Researcher: The target is acylphosphatase from Euryarchaeota: MAQARAHVLFFGRVQGVFFRDNTCKKAEETGVTGWVRNVPDGSVEAVFEGEEESVKALIEWCATSQPNARVERHEGRWERPTGEFAGFDIRR

The starting nanobody, numbered sequentially along its chain, is: EVQLVESGGGLVQAGGSLRLFCAASGFTDTGPTTAWLRQAPGKRREWVATISLSNLKLYADSVKDRFTISRDNAKNTVSLQMNSLKPEDTAIYFCARAGHSTSGSFFVYDTYWGQGTQVTVSS

The predicted pose of the binder on its target:
């Protein structure tokens, strides 16, 4: 199965709304590894790595479906997968 | 110009069914991920269901087995079939839409939200 890695920023009302916790839970449910953190500028930053369709689905879920957040925009890039992550973590 | 409009809400007795529609206009992308969320009076907004670009369907545990999300690309609509409705399903239902587009290895995309449609389930 094709592996993919994405480095993503989410903008809008995305901090203080359980974004990171919900992202971590959904990533674990879908088999995606990586991390998510709050950025001092108010955005949320994540790296997602896993099966390509799972990574795409998780990005899209975060952009539209986070229950407490209101994402206005997201941006990022596809990167070469590294296989470096054992699971999904919340970072500081 | 760019619009999401929800419809199909209304009053229904417990145990009944409704079908909601999210109609999109003014968008230039195709097959975007669409989600349904809901907000009951005095409650936080909660996620209900999502259909991805590839038609992967995801549901909140509280609605799994009762609700079905579907997409009709010809009509540029997403629907939510809600069966076995309960008073707890009473809420304003919103749709949200985001696509995923790439220019080389980079992507930027906006998320758009509708104004909502009321669903009221009486006991």
């Amino acid at each position: 199965m094709a592996q993919a890695r994405a480095h993503v920023l989410f903008f809008g009302r995305v901090q203080g709304v359980f974004f990171r916790d919900n992202t971590c839970k959904k990533a674990e449910e879908t088999g995606v590894t990586g991390w998510v953190r709050n950025v001092p500028d108010g955005s949320v930053e994540a790296v997602f790595e896993g099966e390509e369709e799972s990574v795409k689905a998780l990005i899209e879920w975060c952009a539209t479906s986070q229950p407490n957040a209101r994402v206005e925009r997201h941006e990022g890039r596809w990167e070469r997968p590294t296989g470096e992550f054992a699971g999904f973590d919340i970072r500081r | 110009e760019v619009q999401l409009v929800e419809s199909g809400g209304g009053l229904v007795q417990a145990g009944g069914s409704l079908r909601l529609f999210c109609a999109a206009s003014g968008f230039t992308d195709t097959g975007p991920t669409t989600a349904w969320l809901r907000q009951a009076p005095g409650k936080r907004r909660e996620w209900v269901a999502t259909i991805s670009l590839s038609n992967l369907k995801l549901y909140a545990d509280s609605v799994k087995d009762r609700f079905t999300i579907s997409r009709d690309n010809a009509k540029n609509t997403v629907s939510l079939q809600m069966n076995s409705l309960k008073p707890e399903d009473t809420a304003i239902y919103f749709c949200a839409r985001a696509g995923h587009s790439t220019s080389g290895s980079f992507f930027v995309y906006d998320t758009y939200w509708g104004q909502g449609t009321q669903v009221t389930v009486s006991s």

Modeller: All structures and binding outcomes here come from computed models of the complex, not from measurements.

Researcher: If we make Tyr109Phe in the binder, do we lose affinity?

Modeller: No, predicted affinity is kept. Either ring at this CDR3 position rests against target His74, and the two backbones stay hydrogen-bonded, so the hydroxyl looks dispensable. The starting design remains the current lead.

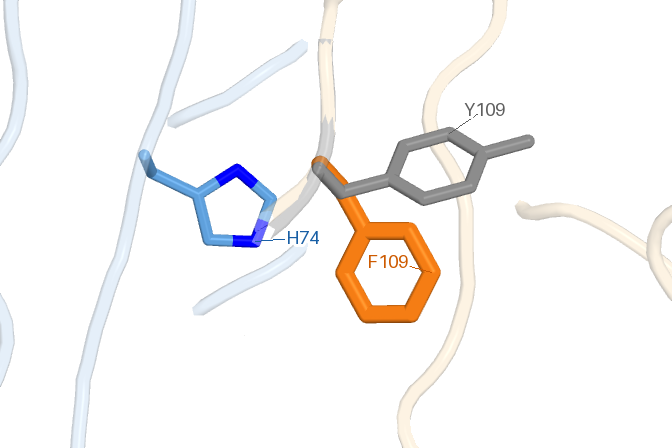
Tyr109Phe beside target His74, with the old side chain gray, the new one orange and the target's residues blue. Only one of the repeated predictions is pictured each time, with dashes for its possible hydrogen bonds; the text follows the consensus of the predictions, so the two can differ.

Researcher: Should the Tyr109Thr candidate bind worse than the current lead?

Modeller: No, it is expected to bind about the same. Threonine keeps both contacts with target His74, although binder Val108 leaves target Arg73. Even the ring seems optional.

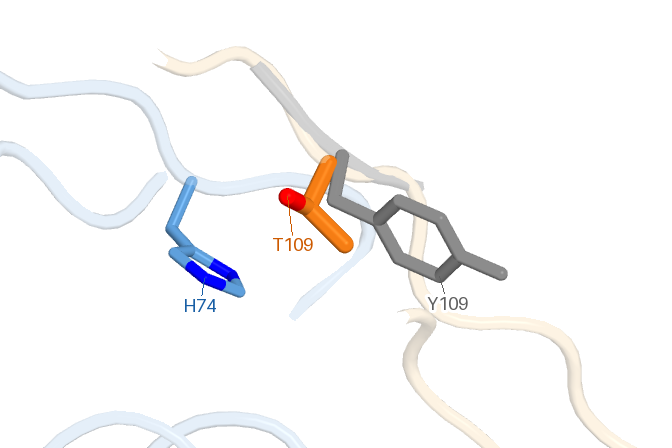
Tyr109Thr beside target His74.

Researcher: With Ala35Ser, does the binder become less sticky?

Modeller: Yes, far less sticky in the prediction. This CDR1 alanine sits against Thr64 and Ser65 of a target helix. A hydroxyl may be hard to accommodate there, but the candidate has no reliable pose to confirm that.

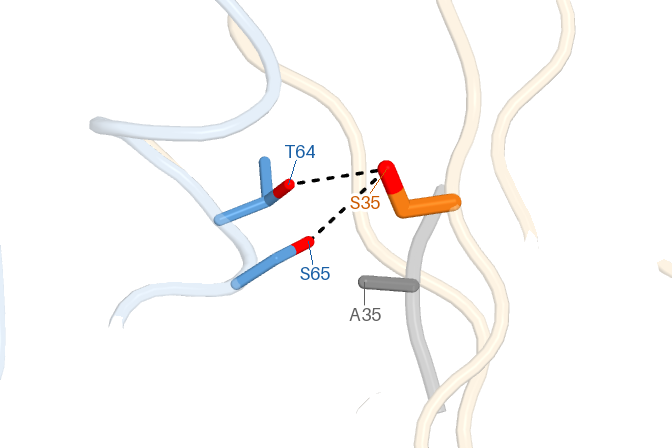
Ala35Ser with target Thr64 and Ser65.

Researcher: Is binding better after Ser105Gly+Phe107Trp, or not?

Modeller: Not better; it is predicted to be worse. In the current lead's CDR3, Ser105 pairs its backbone with target Trp78, while Phe107 pairs with target Gly76 and contacts Val8 and the strand from His74 to Trp78. Tryptophan might overfill that site, but the new pose is uncertain and neither mutation is isolated.

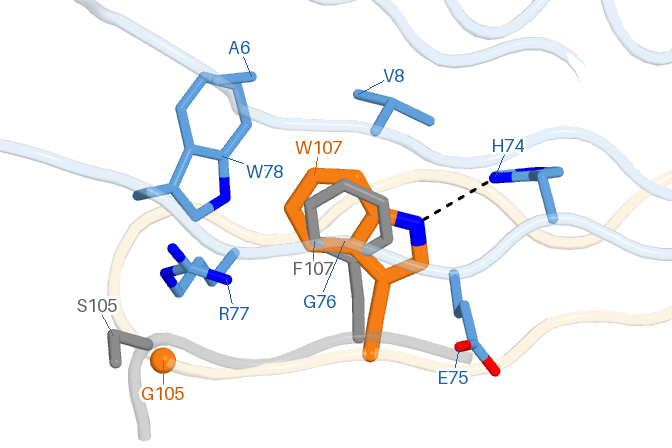
Ser105Gly+Phe107Trp with target Ala6, Val8 and His74 through Trp78.

Researcher: Weaker or stronger: the binder with Thr33Tyr+Ser105Trp?

Modeller: Much weaker, as modelled. Thr33 in CDR1 hydrogen-bonds to target Glu60, and binder Ser105 lies beside target Trp78. Large aromatics could crowd either spot, though this candidate cannot be placed with confidence.

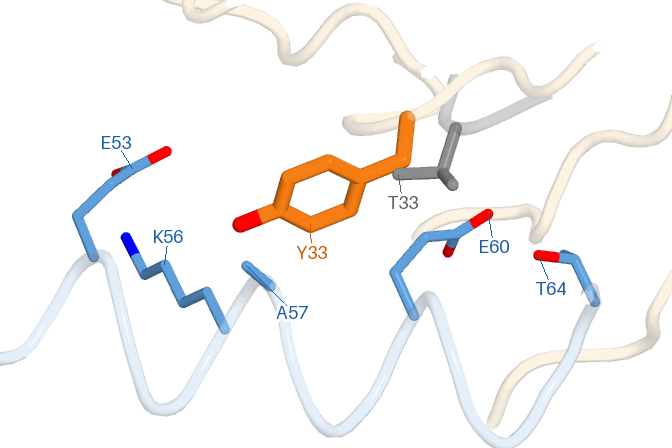
Thr33Tyr with target residues including Ala57, Glu60 and Thr64.

Researcher: If we make His100Ser, do we lose affinity?

Modeller: No, computed affinity holds. The CDR3 histidine only grazes target Glu60 and Trp78. Serine settles against Glu60, and binder Ser54 gains a hydrogen bond to target Glu53, without clear benefit. We keep the starting design.

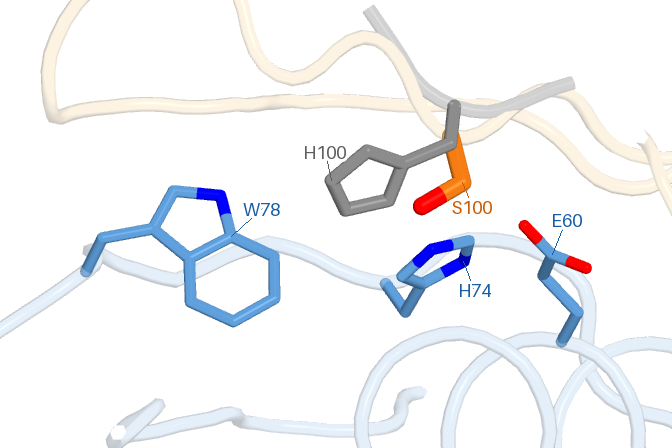
His100Ser with target Glu60, His74 and Trp78.

Researcher: Should Leu53Ser bind worse than the current lead?

Modeller: No, it is predicted to bind far better. Leucine in CDR2 puts a hydrocarbon against the target's charged Glu60. Serine instead hydrogen-bonds to it through both backbone and side chain, plausibly a better match for a carboxylate. Binder Ser101 also gains a hydrogen bond to target Trp78. Leu53Ser is carried forward.

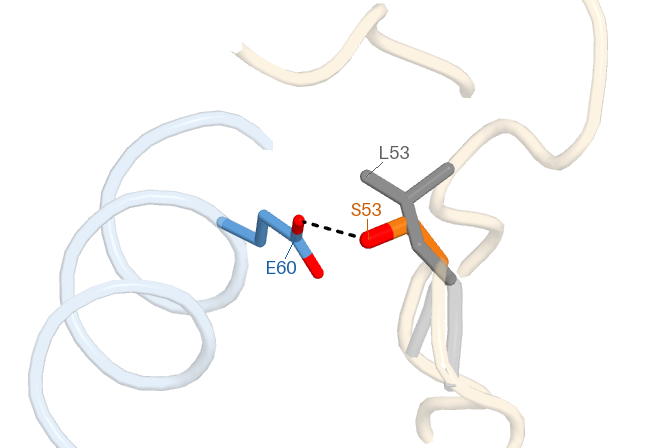
Leu53Ser beside target Glu60.

Researcher: With Gly99His, does the binder become less sticky?

Modeller: Yes, less sticky in the model. The CDR3 glycine just brushes target His74; histidine finds no lasting partner, and binder Ser101 loses its bond to target Trp78. The loop may need glycine's flexibility here.

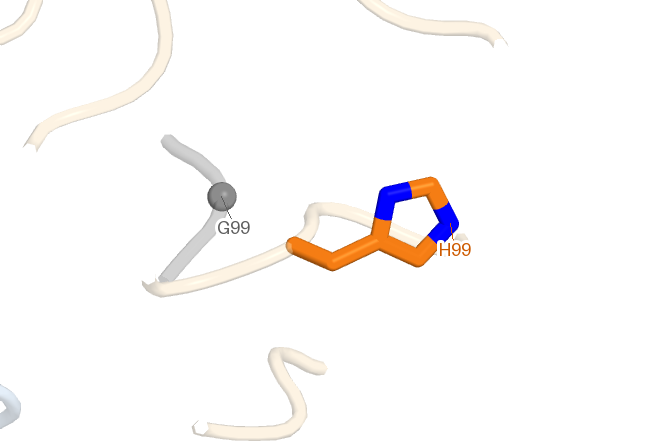
Gly99His, with no target residue near enough to draw.

Researcher: Is binding better after Ser101Lys+Thr111Asp, or not?

Modeller: No, predicted binding is far worse. Within CDR3, lysine gives up serine's hydrogen bond and packing with target Trp78. Aspartate trades threonine's bond to the target Ala63 backbone for bonds to Arg73 and His74, while binder Phe107 loses contact with His74. Burying a charge may cost more than those bonds return, but either mutation could be responsible.

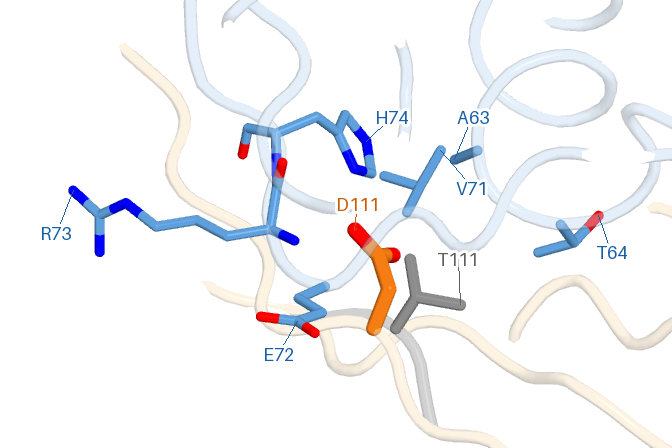
Thr111Asp with target Ala63, Thr64 and Val71 through His74.

Researcher: Weaker or stronger: the binder with Thr50Tyr+Gly104Trp?

Modeller: Far weaker, by prediction. Thr50 in CDR2 hydrogen-bonds to target Ser65; tyrosine abandons that partner and reaches along the helix to Ala57, Glu60 and Trp61. Binder position 104 hardly meets target Trp78 either way. Losing the short polar side chain may matter, though its effect is not isolated.

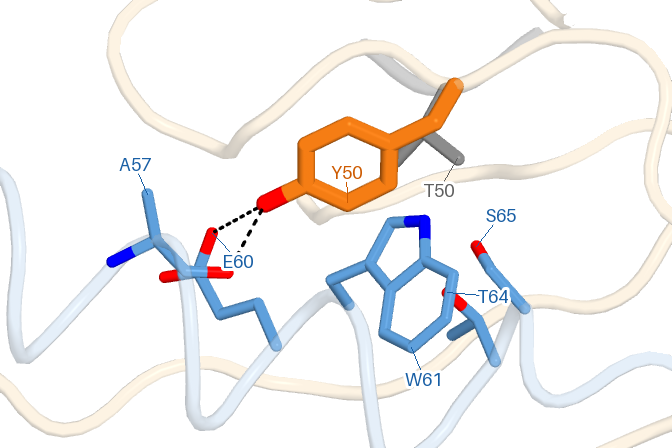
Thr50Tyr with target Ala57, Glu60, Trp61, Thr64 and Ser65.

Researcher: If we make Ala96Arg, do we lose affinity?

Modeller: No, modelled affinity is kept. This CDR3 arginine still touches target Thr64 and adds hydrogen bonds to the Gln66 and Ala69 backbones. Losses elsewhere may offset them: binder Ser101's bond to target Trp78 and binder Thr111's packing against target Val71. The current lead stays.

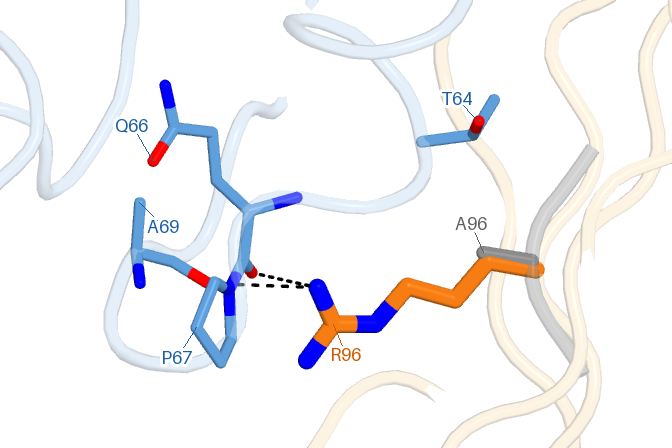
Ala96Arg with target Thr64, Gln66, Pro67 and Ala69.

Researcher: Should Ser53Thr bind worse than the current lead?

Modeller: Yes, it is expected to bind worse. Threonine retains the hydrogen bonds to target Glu60 but also presses against it, as leucine does, and binder Ser101's bond to target Trp78 disappears. That suggests position 53 should be small as well as polar.

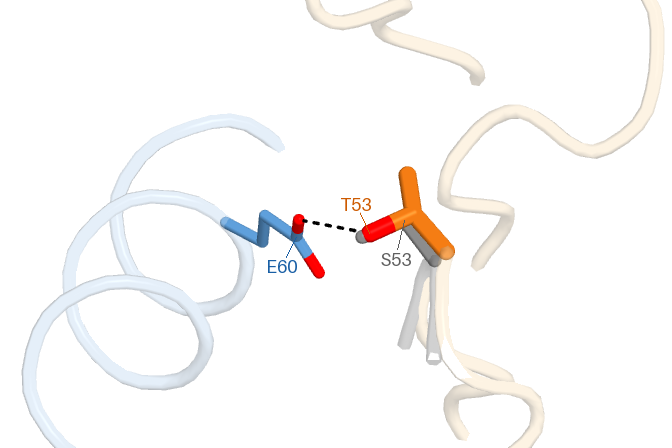
Ser53Thr beside target Glu60.

Researcher: With Pro32Gly+His100Gly, does the binder become less sticky?

Modeller: No, it is predicted to become stickier. Position 32 in CDR1 has no stable target contact before or after, and binder position 100 stops touching target Glu60. Binder Ala96, Ser101 and Thr111 also shed contacts, so the contacts don't explain the gain. Both mutations join the current lead.

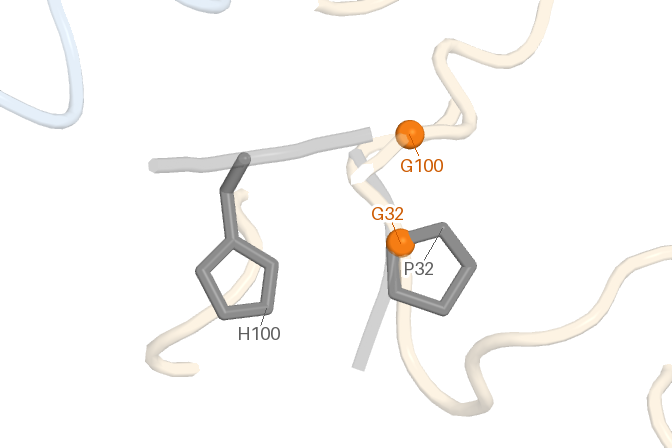
Pro32Gly+His100Gly, with the old binder laid onto the new pose and no target residue near enough to draw.

Researcher: Is binding better after Thr50Gly+Phe106Arg, or not?

Modeller: No, computed binding is much worse. Glycine removes the hydrogen bond to target Ser65, and binder Ala35 comes away from target Thr64 and Ser65. In CDR3, arginine replaces a ring lying against target Arg77, bringing positive charges together. Both changes could hurt.

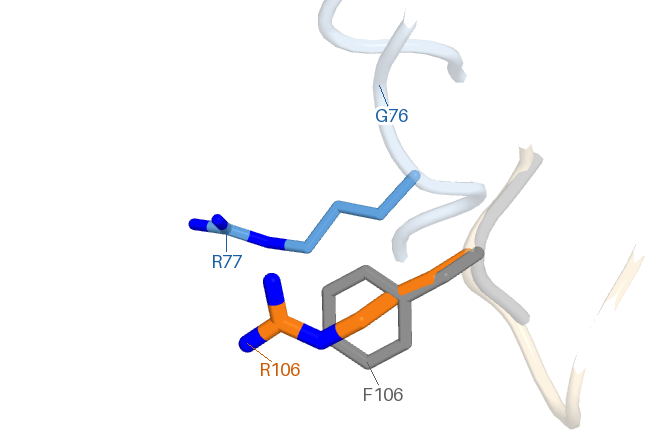
Phe106Arg with target Gly76 and Arg77.

Researcher: Weaker or stronger: the binder with Ser52Leu+Ser105Gly?

Modeller: Stronger, in the prediction. Ser52 in CDR2 scarcely reaches target Glu60, whereas leucine lies against both Ala57 and Glu60, probably covering nonpolar surface on the helix. Binder Gly105 loses serine's packing against target Trp78 but keeps the backbone bond. Binder Thr33 gains contacts with target Glu60 and Thr64, and binder Leu37 with target Pro67. Neither mutation earns sole credit, and both are carried forward.

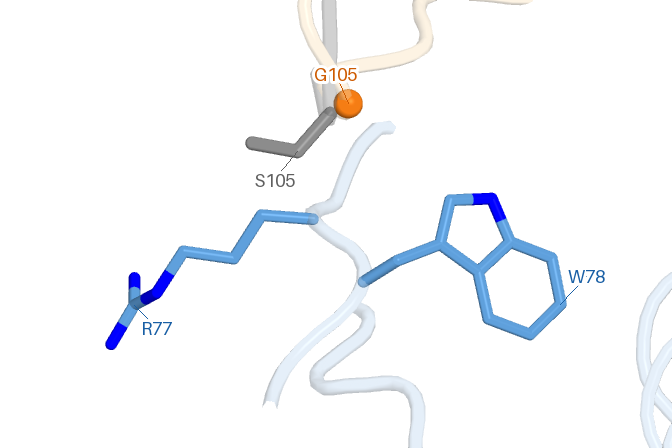
Ser105Gly with target Arg77 and Trp78.

Researcher: If we make Lys57Leu+Asp110Arg, do we lose affinity?

Modeller: No, predicted affinity is about the same. Position 57 in CDR2 has no steady target partner either way. The CDR3 arginine leans on target Arg73, which aspartate only skims, while binder Leu37 and Thr111 lose packing against target Pro67 and Glu72, respectively. The current lead stands.

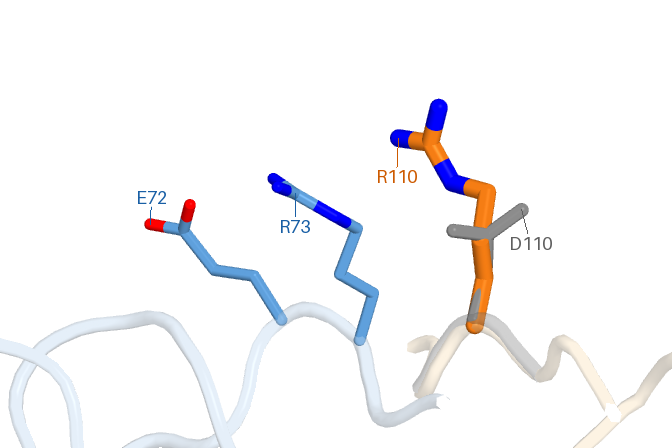
Asp110Arg with target Glu72 and Arg73.

Researcher: Should Gly105Asp+Asp110Tyr bind worse than the current lead?

Modeller: Yes, far worse as modelled. Binder Asp105 touches target Trp78 but lacks the backbone bond, and the tyrosine finds no stable partner. Packing against target Ser65 and Pro67 also diminishes. The strand pairing may be fraying, though the mutations' effects cannot be separated.

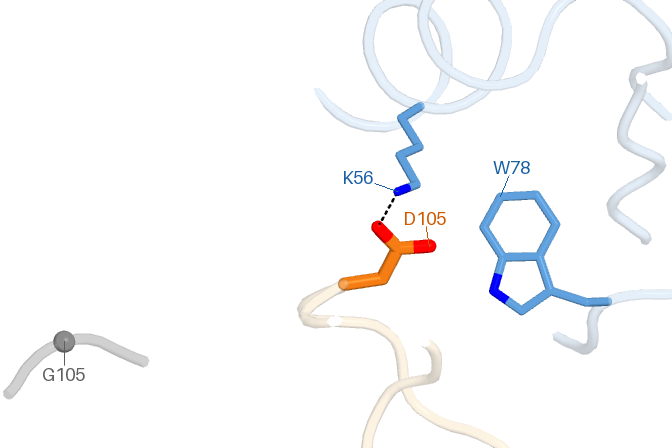
Gly105Asp with target Lys56 and Trp78, the old binder laid onto the new pose.

Researcher: With Tyr109Glu+Thr111Leu, does the binder become less sticky?

Modeller: Yes, much less sticky by prediction. The original residues pair their backbones with target His74 and Glu72, and threonine also bonds to the target Ala63 backbone. Leucine lacks that hydroxyl and glutamate adds charge, but without a dependable pose these explanations are tentative.

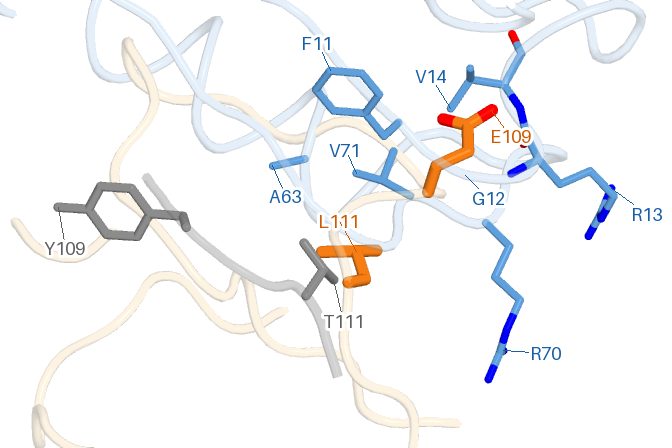
Tyr109Glu+Thr111Leu laid onto the earlier design's pose, with target residues including Arg13, Ala63, Arg70 and Val71.

Researcher: Is binding better after Phe106Tyr, or not?

Modeller: Not better; predicted binding is essentially unchanged. Either ring lies against target Arg77, and the hydroxyl adds no contact, so the current lead stays.

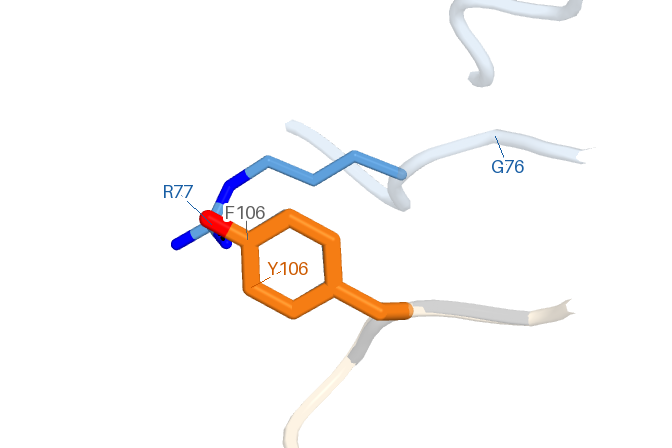
Phe106Tyr with target Gly76 and Arg77.

Researcher: Which candidate ranks best overall?

Modeller: The one with Pro32Gly+Ser52Leu+Leu53Ser+His100Gly+Ser105Gly, predicted to bind far better than the start, with a confidently modelled interface: EVQLVESGGGLVQAGGSLRLFCAASGFTDTGGTTAWLRQAPGKRREWVATILSSNLKLYADSVKDRFTISRDNAKNTVSLQMNSLKPEDTAIYFCARAGGSTSGGFFVYDTYWGQGTQVTVSS

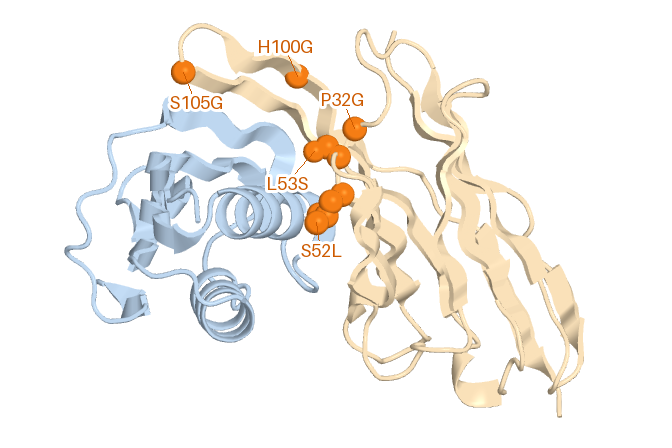
The final complex, target pale blue and binder pale orange, with side chains that differ from the start as orange spheres.

Researcher: What does this target want from a binder?

Modeller: The predictions favor a CDR3 that pairs with the target strand from Glu72 to Trp78 through the backbones of binder positions 105, 107, 109 and 111. They support glycine or serine at 105, an uncharged aromatic at 106, phenylalanine at 107 and threonine at 111, while 109 accepts tyrosine, phenylalanine or threonine.

Against the target helix from Ala57 to Ser65, they favor binder alanine at 35 and a small hydrogen-bonding serine at 53. With evidence only from paired mutations, they also favor threonine at 33 and 50 and leucine at 52. The binder's framework residues Leu37, Trp47 and Trp113 supply further packing, and glycine appears to suit loop positions 32, 99 and 100.

They disfavor serine at binder position 35, extra bulk at 53 and histidine at 99. Paired mutations also caution against larger aromatics at 33, 50, 105 and 107, positive charge facing target Arg77, and aspartate at binder 105 or 111. Extra hydrogen bonds alone do not ensure better predicted binding.